# Substitutions in a minibinder against a Streptomycetaceae resolvase/invertase-type recombinase

The target is a resolvase/invertase-type recombinase catalytic domain-containing protein from Streptomycetaceae.

Target sequence: MIGMPCGATRTSRRSRSAPPRWTKLEPTMTAATVAYVYDRHATTATGMLNARMDACTAYMEAKGWAGGGRWLDIGDDALSDNRRPAFDAMLNAIHAAGTAVERVVLVADWDRLSRDPAACGLLTRRVLLLGARVETTLGEHRRPGASLIERARLDGAPITA

Starting binder: GLSPEERAKLRDKLLVEMYDFFDKIQEFLMSLLKALRKHPGKPGVPEAIEAVLDMLEKSEKEEQESQAFIMRVF

Structure prediction before any mutation:
Amino acid sequence: MIGMPCGATRTSRRSRSAPPRWTKLEPTMTAATVAYVYDRHATTATGMLNARMDACTAYMEAKGWAGGGRWLDIGDDALSDNRRPAFDAMLNAIHAAGTAVERVVLVADWDRLSRDPAACGLLTRRVLLLGARVETTLGEHRRPGASLIERARLDGAPITA
Amino acid sequence: GLSPEERAKLRDKLLVEMYDFFDKIQEFLMSLLKALRKHPGKPGVPEAIEAVLDMLEKSEKEEQESQAFIMRVF
Repeated sequence: MIGMPCGATRTSRRSRSAPPRWTKLEPTMTAATVAYVYDRHATTATGMLNARMDACTAYMEAKGWAGGGRWLDIGDDALSDNRRPAFDAMLNAIHAAGTAVERVVLVADWDRLSRDPAACGLLTRRVLLLGARVETTLGEHRRPGASLIERARLDGAPITA
Repeated sequence: GLSPEERAKLRDKLLVEMYDFFDKIQEFLMSLLKALRKHPGKPGVPEAIEAVLDMLEKSEKEEQESQAFIMRVF
């Protein structure tokens, strides 16, 4: 089953005036951050899901981040550590967006990835390898380190075992 | 063949094995770079440093491409 973004459009509905017939010569932004909200939810009761999604929205708004969509794995997909079609589709979108802007996977908490530490680590590693980071609404985060080549040129300390 | 769950488990096993492979290569290259930098005036060392840096850059790109390939195939 293909995971579907939950209305992954830009959130603003202000001013739908006809866009100008131009042009990507509109550099209106500094390096913006785009947040891709991820959740998984196995049951039919939606109260907890709604609360977590509200927390993510409030967090994004407080940070001034643009929206990259809401990506939900539901039902049996939420119970699998391996088969997460919405997570997979989210990463395809992150990859397609490129590295010019900062990209963040935003979750309410780490359990939204998995309660199993190994599975949580693997899902996180997939995000980090694309150059994006994972952040929770509590402000916890995992970010990619400087690229290997940047660290190598800075003569940085080697990784300790 | 495989059920969707079995396929996803196999894919994730392959991802873990691929990450381990690149981690070992990259760890080796970083160690080699550190050792070369202890002897910057020796003949051939500047060229070796450049070769190691090139290998590190290529390995990062290859790891990203391998992840994309595994995700596409499985």

All structures and binding outcomes here come from computation rather than experiment.

## Trial 1: Leu53→His

The predicted effect of Leu53→His is negative. In the binder's second helix, Leu53 rests against target Ile149 and Ala152. Histidine keeps Ile149 but trades Ala152 for Arg153, and its polar ring probably suits this hydrophobic patch less well. Leucine stays.

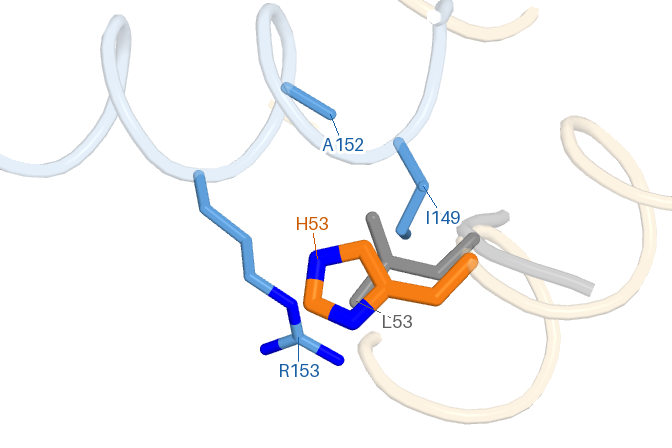
Leu53→His beside target Ile149, Ala152 and Arg153, with the old side chain gray, the new one orange and target residues blue. The close-ups each come from a single predicted structure, whose polar contacts are dashed; the text counts only contacts that most of the models share.

## Trial 2: Met71→Glu

Met71→Glu is favored by the calculation. Near the end of the second helix, methionine simply leans on target Arg126, whereas glutamate forms a salt bridge with it. That charge pairing plausibly outweighs the packing lost between binder Asp12 and target Asn82, and between binder Gln67 and Arg126. This becomes the best design so far.

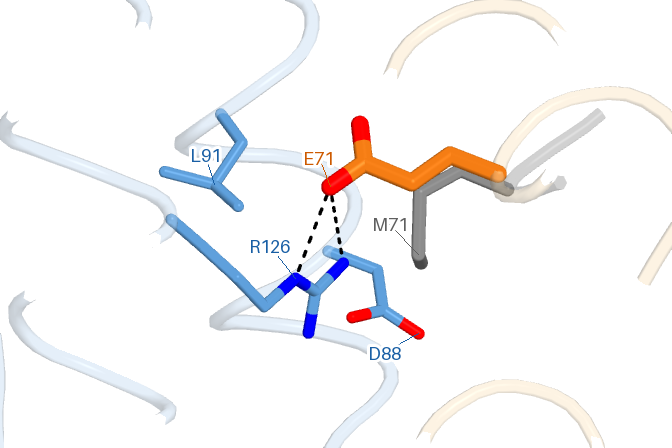
Met71→Glu with target Asp88, Leu91 and Arg126.

## Trial 3: Glu63→Gln

Glu63→Gln leaves the prediction essentially unchanged. Glu63, in the second helix, forms a salt bridge with target Arg125 and touches Leu129. Glutamine, similar in shape but neutral, keeps only the Leu129 contact, so the bridge appears dispensable. With no gain, Glu63 remains.

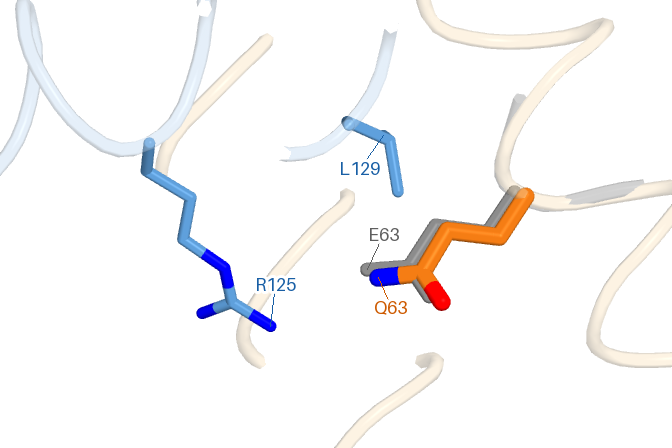
Glu63→Gln near target Arg125 and Leu129.

## Trial 4: Glu71→Ile

The calculation strongly disfavors Glu71→Ile. Isoleucine cannot form the salt bridge and only grazes target Arg126. Binder Asp12 regains its packing against target Asn82, but this apparently cannot make up for the missing charge pair. Glu71 is kept.

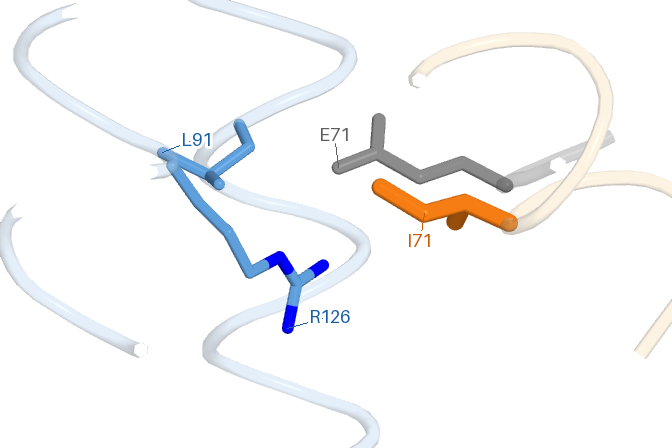
Glu71→Ile with target Leu91 and Arg126.

## Trial 5: Arg11→Glu

For Arg11→Glu, the predicted effect is negative. From the first helix, Arg11 hydrogen-bonds to the backbone of target Asn82 and pairs with Asp88, although it also sits near the like-charged Arg126. Glutamate finds no stable partner, and the binder docks differently. Losing those interactions seems to cost more than relieving any repulsion gains, so arginine stays.

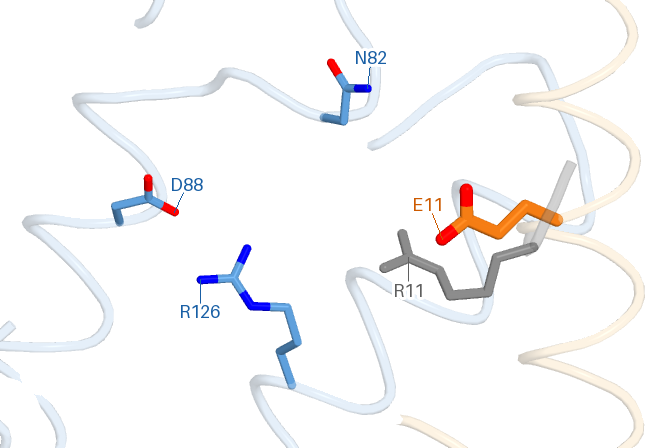
Arg11→Glu among target Asn82, Asp88 and Arg126.

## Trial 6: Tyr19→Phe

Tyr19→Phe has a large negative predicted effect and is dropped. Tyr19, midway along the first helix, lies against target Leu122 and Arg125. Phenylalanine keeps both and adds Leu129. The hydroxyl seems to matter, but the contacts do not show why.

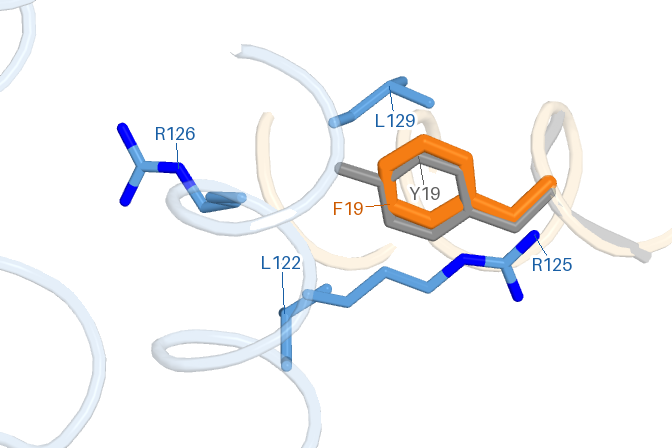
Tyr19→Phe with target Leu122, Arg125, Arg126 and Leu129.

## Trial 7: Leu33→Ser

Leu33→Ser is heavily disfavored by the calculation. Late in the first helix, Leu33 covers target Ala152, and with serine the binder can no longer be placed reliably. A small polar residue may remove hydrophobic support for both the interface and the binder's own fold. Leucine is retained.

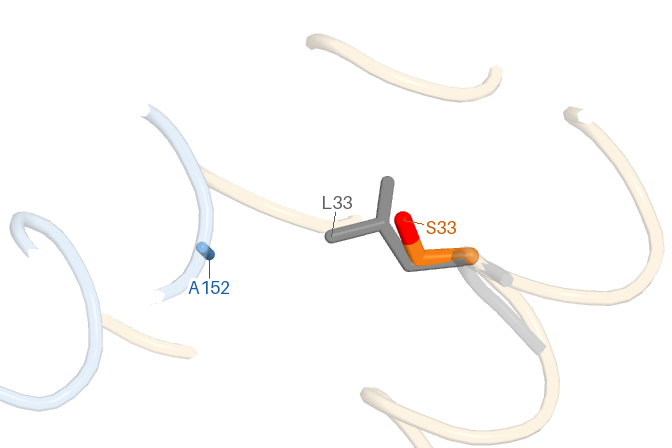
Leu33→Ser near target Ala152, with the variant overlaid on the earlier design's pose.

## Trial 8: Gln26→Leu

With Gln26→Leu, the predicted effect is strongly negative. Gln26, in the first helix, touches target Leu148, so a hydrophobic replacement might look natural. Yet the variant yields no dependable binding arrangement, leaving no contacts to explain the result. Glutamine stays.

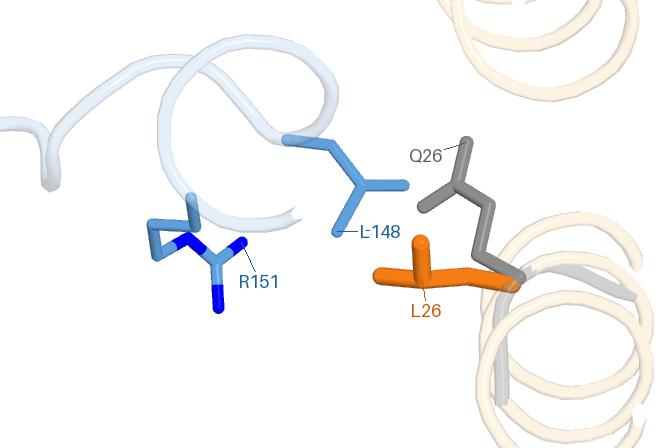
Gln26→Leu near target Leu148 and Arg151, with the variant overlaid on the earlier design's pose.

## Trial 9: Glu71→Tyr

The calculation disfavors Glu71→Tyr by a wide margin. Tyrosine can stack against arginine, but it lacks the charge that pairs Glu71 with target Arg126, and the placement of the binder becomes uncertain. Together with the methionine and isoleucine results, this suggests a preference for an acid here. Glu71 carries on.

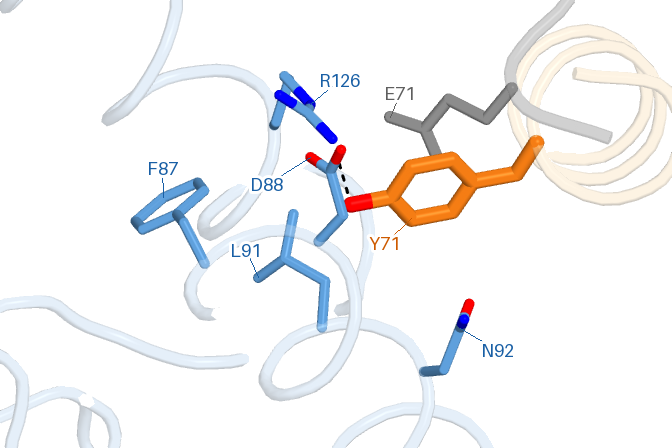
Glu71→Tyr with target Phe87, Asp88, Leu91, Asn92 and Arg126.

## Trial 10: Glu5→Asp

Glu5→Asp is about neutral in the calculation. At the start of the first helix, Glu5 hydrogen-bonds to Ser80 and forms a salt bridge with Arg83, both in a target loop. The shorter aspartate keeps only the bridge, suggesting that the hydrogen bond adds little. The substitution is not adopted.

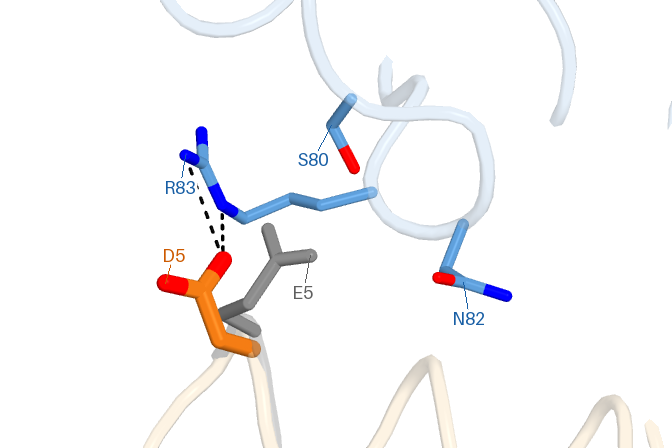
Glu5→Asp beside target Ser80, Asn82 and Arg83.

## Trial 11: Ala68→Leu

The predicted effect of Ala68→Leu is positive. Alanine, late in the second helix, has no lasting contact with the target, while the longer leucine reaches target His95. Binder Gln64 also switches from touching target Leu129 to hydrogen-bonding with its backbone. Burying more surface against the histidine ring is a likely source of the gain. The best design so far now carries Met71→Glu + Ala68→Leu.

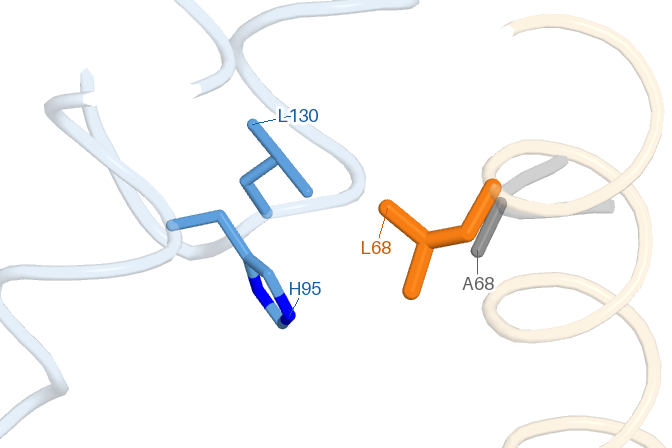
Ala68→Leu with target His95 and Leu130.

## Trial 12: Glu63→Arg

Glu63→Arg is sharply disfavored and is set aside. The salt bridge to target Arg125 disappears, and the new arginine only brushes Leu129. Binder Leu53 loses target Ile149, and binder Glu60 loses Ser147 and its hydrogen bond to the Leu148 backbone. New contacts, from binder Tyr19 to Leu129 and binder Glu57 to Arg153, do not compensate. Since neutral glutamine is tolerated, added bulk or repulsion from Arg125 is the likelier problem.

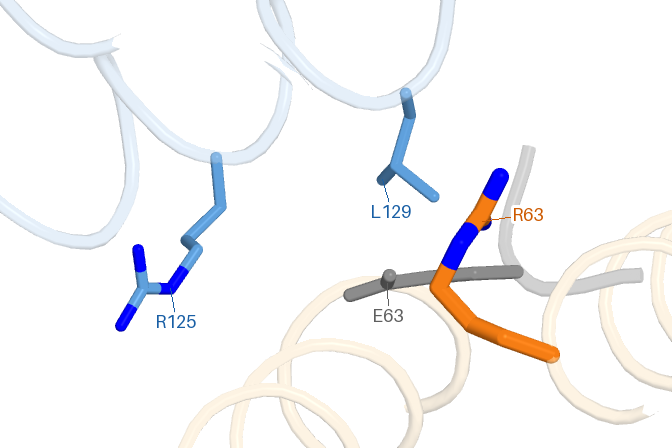
Glu63→Arg near target Arg125 and Leu129.

## Trial 13: Glu63→Asp

For Glu63→Asp, the predicted effect is negative. Aspartate touches target Leu129 but loses the bridge to Arg125, while binder Tyr19 gains Leu129 and binder Glu57 gains target Ile149. Glutamine also lacks the bridge without penalty, so aspartate's shorter reach or lower helix propensity may be responsible. Glu63 stays.

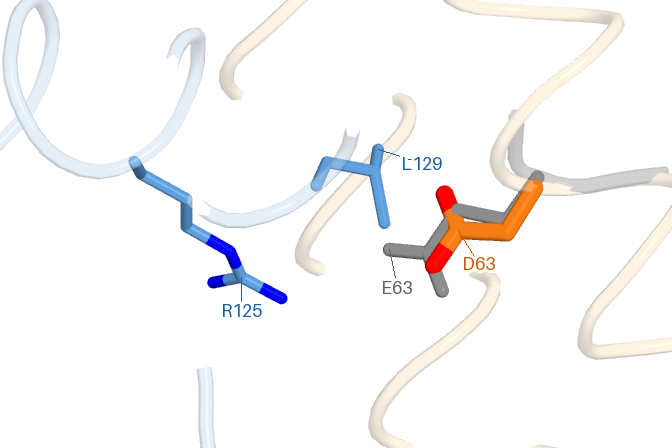
Glu63→Asp near target Arg125 and Leu129.

## Trial 14: Leu53→Phe

Leu53→Phe makes no appreciable difference to the prediction. In the best design so far, Leu53 touches target Ile149. Phenylalanine meets Ala152 and Arg153 instead, and binder Glu57 picks up Ile149. Compared with the histidine result, this suggests that a ring is acceptable if it is nonpolar. Leucine is kept.

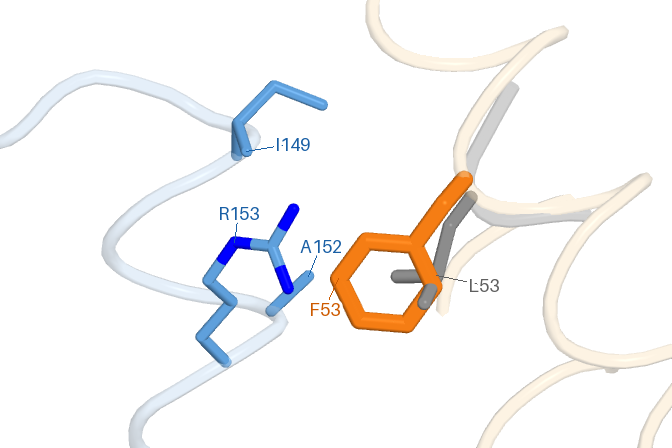
Leu53→Phe beside target Ile149, Ala152 and Arg153.

## Trial 15: Leu56→Met

The calculation is indifferent to Leu56→Met. Leu56, in the second helix, sits against target Leu148, whereas methionine only skims Ile149. Binder Gln26, Leu53 and Glu60 lose their packing with target Leu148, Ile149 and Ser147, respectively. In exchange, Glu60 meets Ile149, and binder Glu50 and Glu57 form salt bridges with target Arg153. These changes seem to cancel, and Leu56 remains.

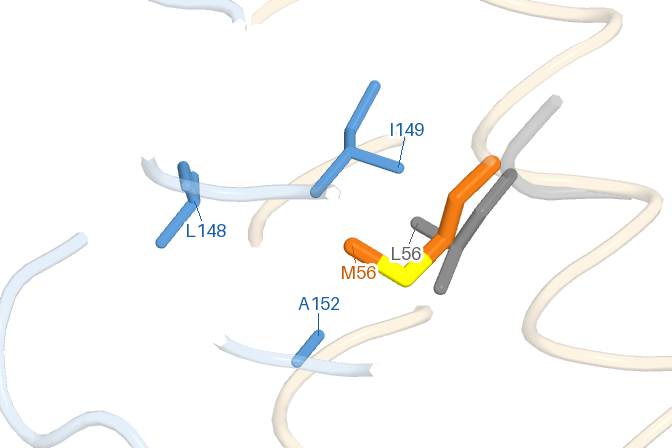
Leu56→Met with target Leu148, Ile149 and Ala152.

## Trial 16: Asp12→Leu

Asp12→Leu has a strongly negative predicted effect. In the first helix, Asp12 hydrogen-bonds to target Asn82 and touches Leu122, while leucine merely rests against Asn82. Binder Glu5 lets go of target Ser80 and Arg83, and binder Ala8 also loses Arg83. The grip on the loop seems to loosen, despite new contacts from binder Gln64 to target Leu129 and Leu130 and from binder Glu65 to His95. Aspartate is retained.

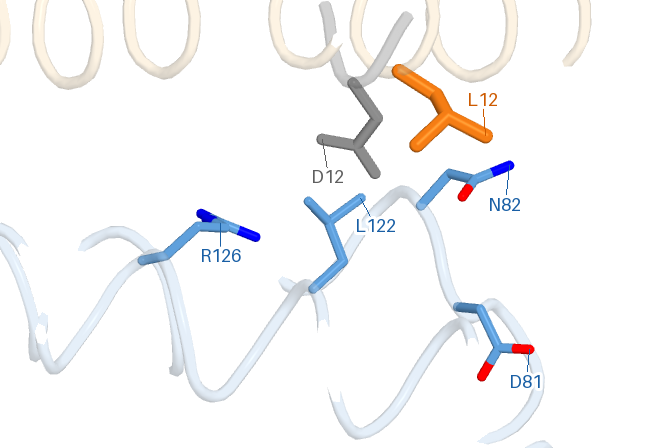
Asp12→Leu among target Asp81, Asn82, Leu122 and Arg126.

## Trial 17: Asp12→Val

The calculation weighs heavily against Asp12→Val. Valine touches target Asn82 and Leu122 but cannot make the hydrogen bond. Binder Lys9, Leu15 and Val16 lose target Asn82, Arg126 and Leu122, respectively, although binder Gln64 regains packing with Leu129. Both hydrophobic replacements suggest that aspartate's polar group helps seat the first helix, and Asp12 stays.

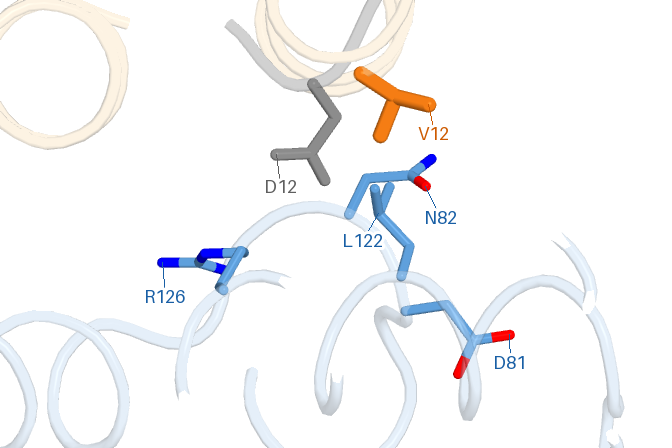
Asp12→Val among target Asp81, Asn82, Leu122 and Arg126.

## The resulting design

The best design overall carries Met71→Glu + Ala68→Leu. It is predicted to be much better than the starting binder, and its interface is modelled with confidence.

Final binder: GLSPEERAKLRDKLLVEMYDFFDKIQEFLMSLLKALRKHPGKPGVPEAIEAVLDMLEKSEKEEQESQLFIERVF

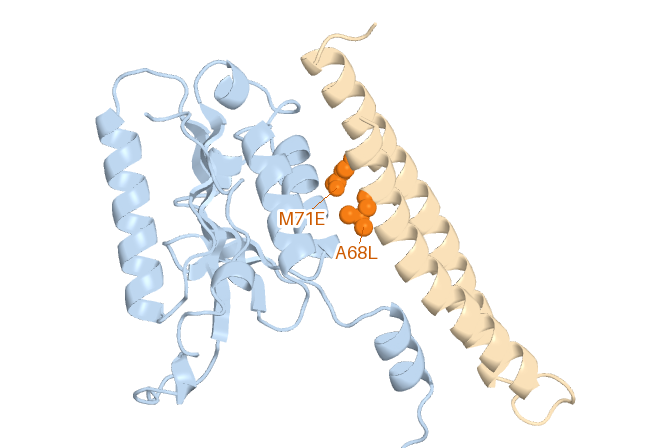
The whole complex, with the target pale blue, the binder pale orange and the side chains that differ from the start as orange spheres.

## What this target wants from a binder

Around the target's Ser80–Arg83 loop and Asp88, the predictions favor polar, complementary partners: Asp12 for Asn82, Arg11 for Asp88 and the Asn82 backbone, and either acid at binder position 5 for Arg83.

Along the target helix spanning Leu122 to Leu130, they favor binder Tyr19 with its hydroxyl, Glu71 opposite Arg126, and glutamate or glutamine at position 63. Nearby, leucine at binder position 68 extends the interface to target His95.

At the target's Leu148–Ala152 patch, the predictions favor binder Leu33 and Gln26, and accept leucine or phenylalanine at 53 and leucine or methionine at 56.

In the binder, they argue against hydrophobic replacements at 12, 26 and 71, phenylalanine at 19, serine at 33, histidine at 53, charge reversal at 11 or 63, and shortening Glu63 to aspartate.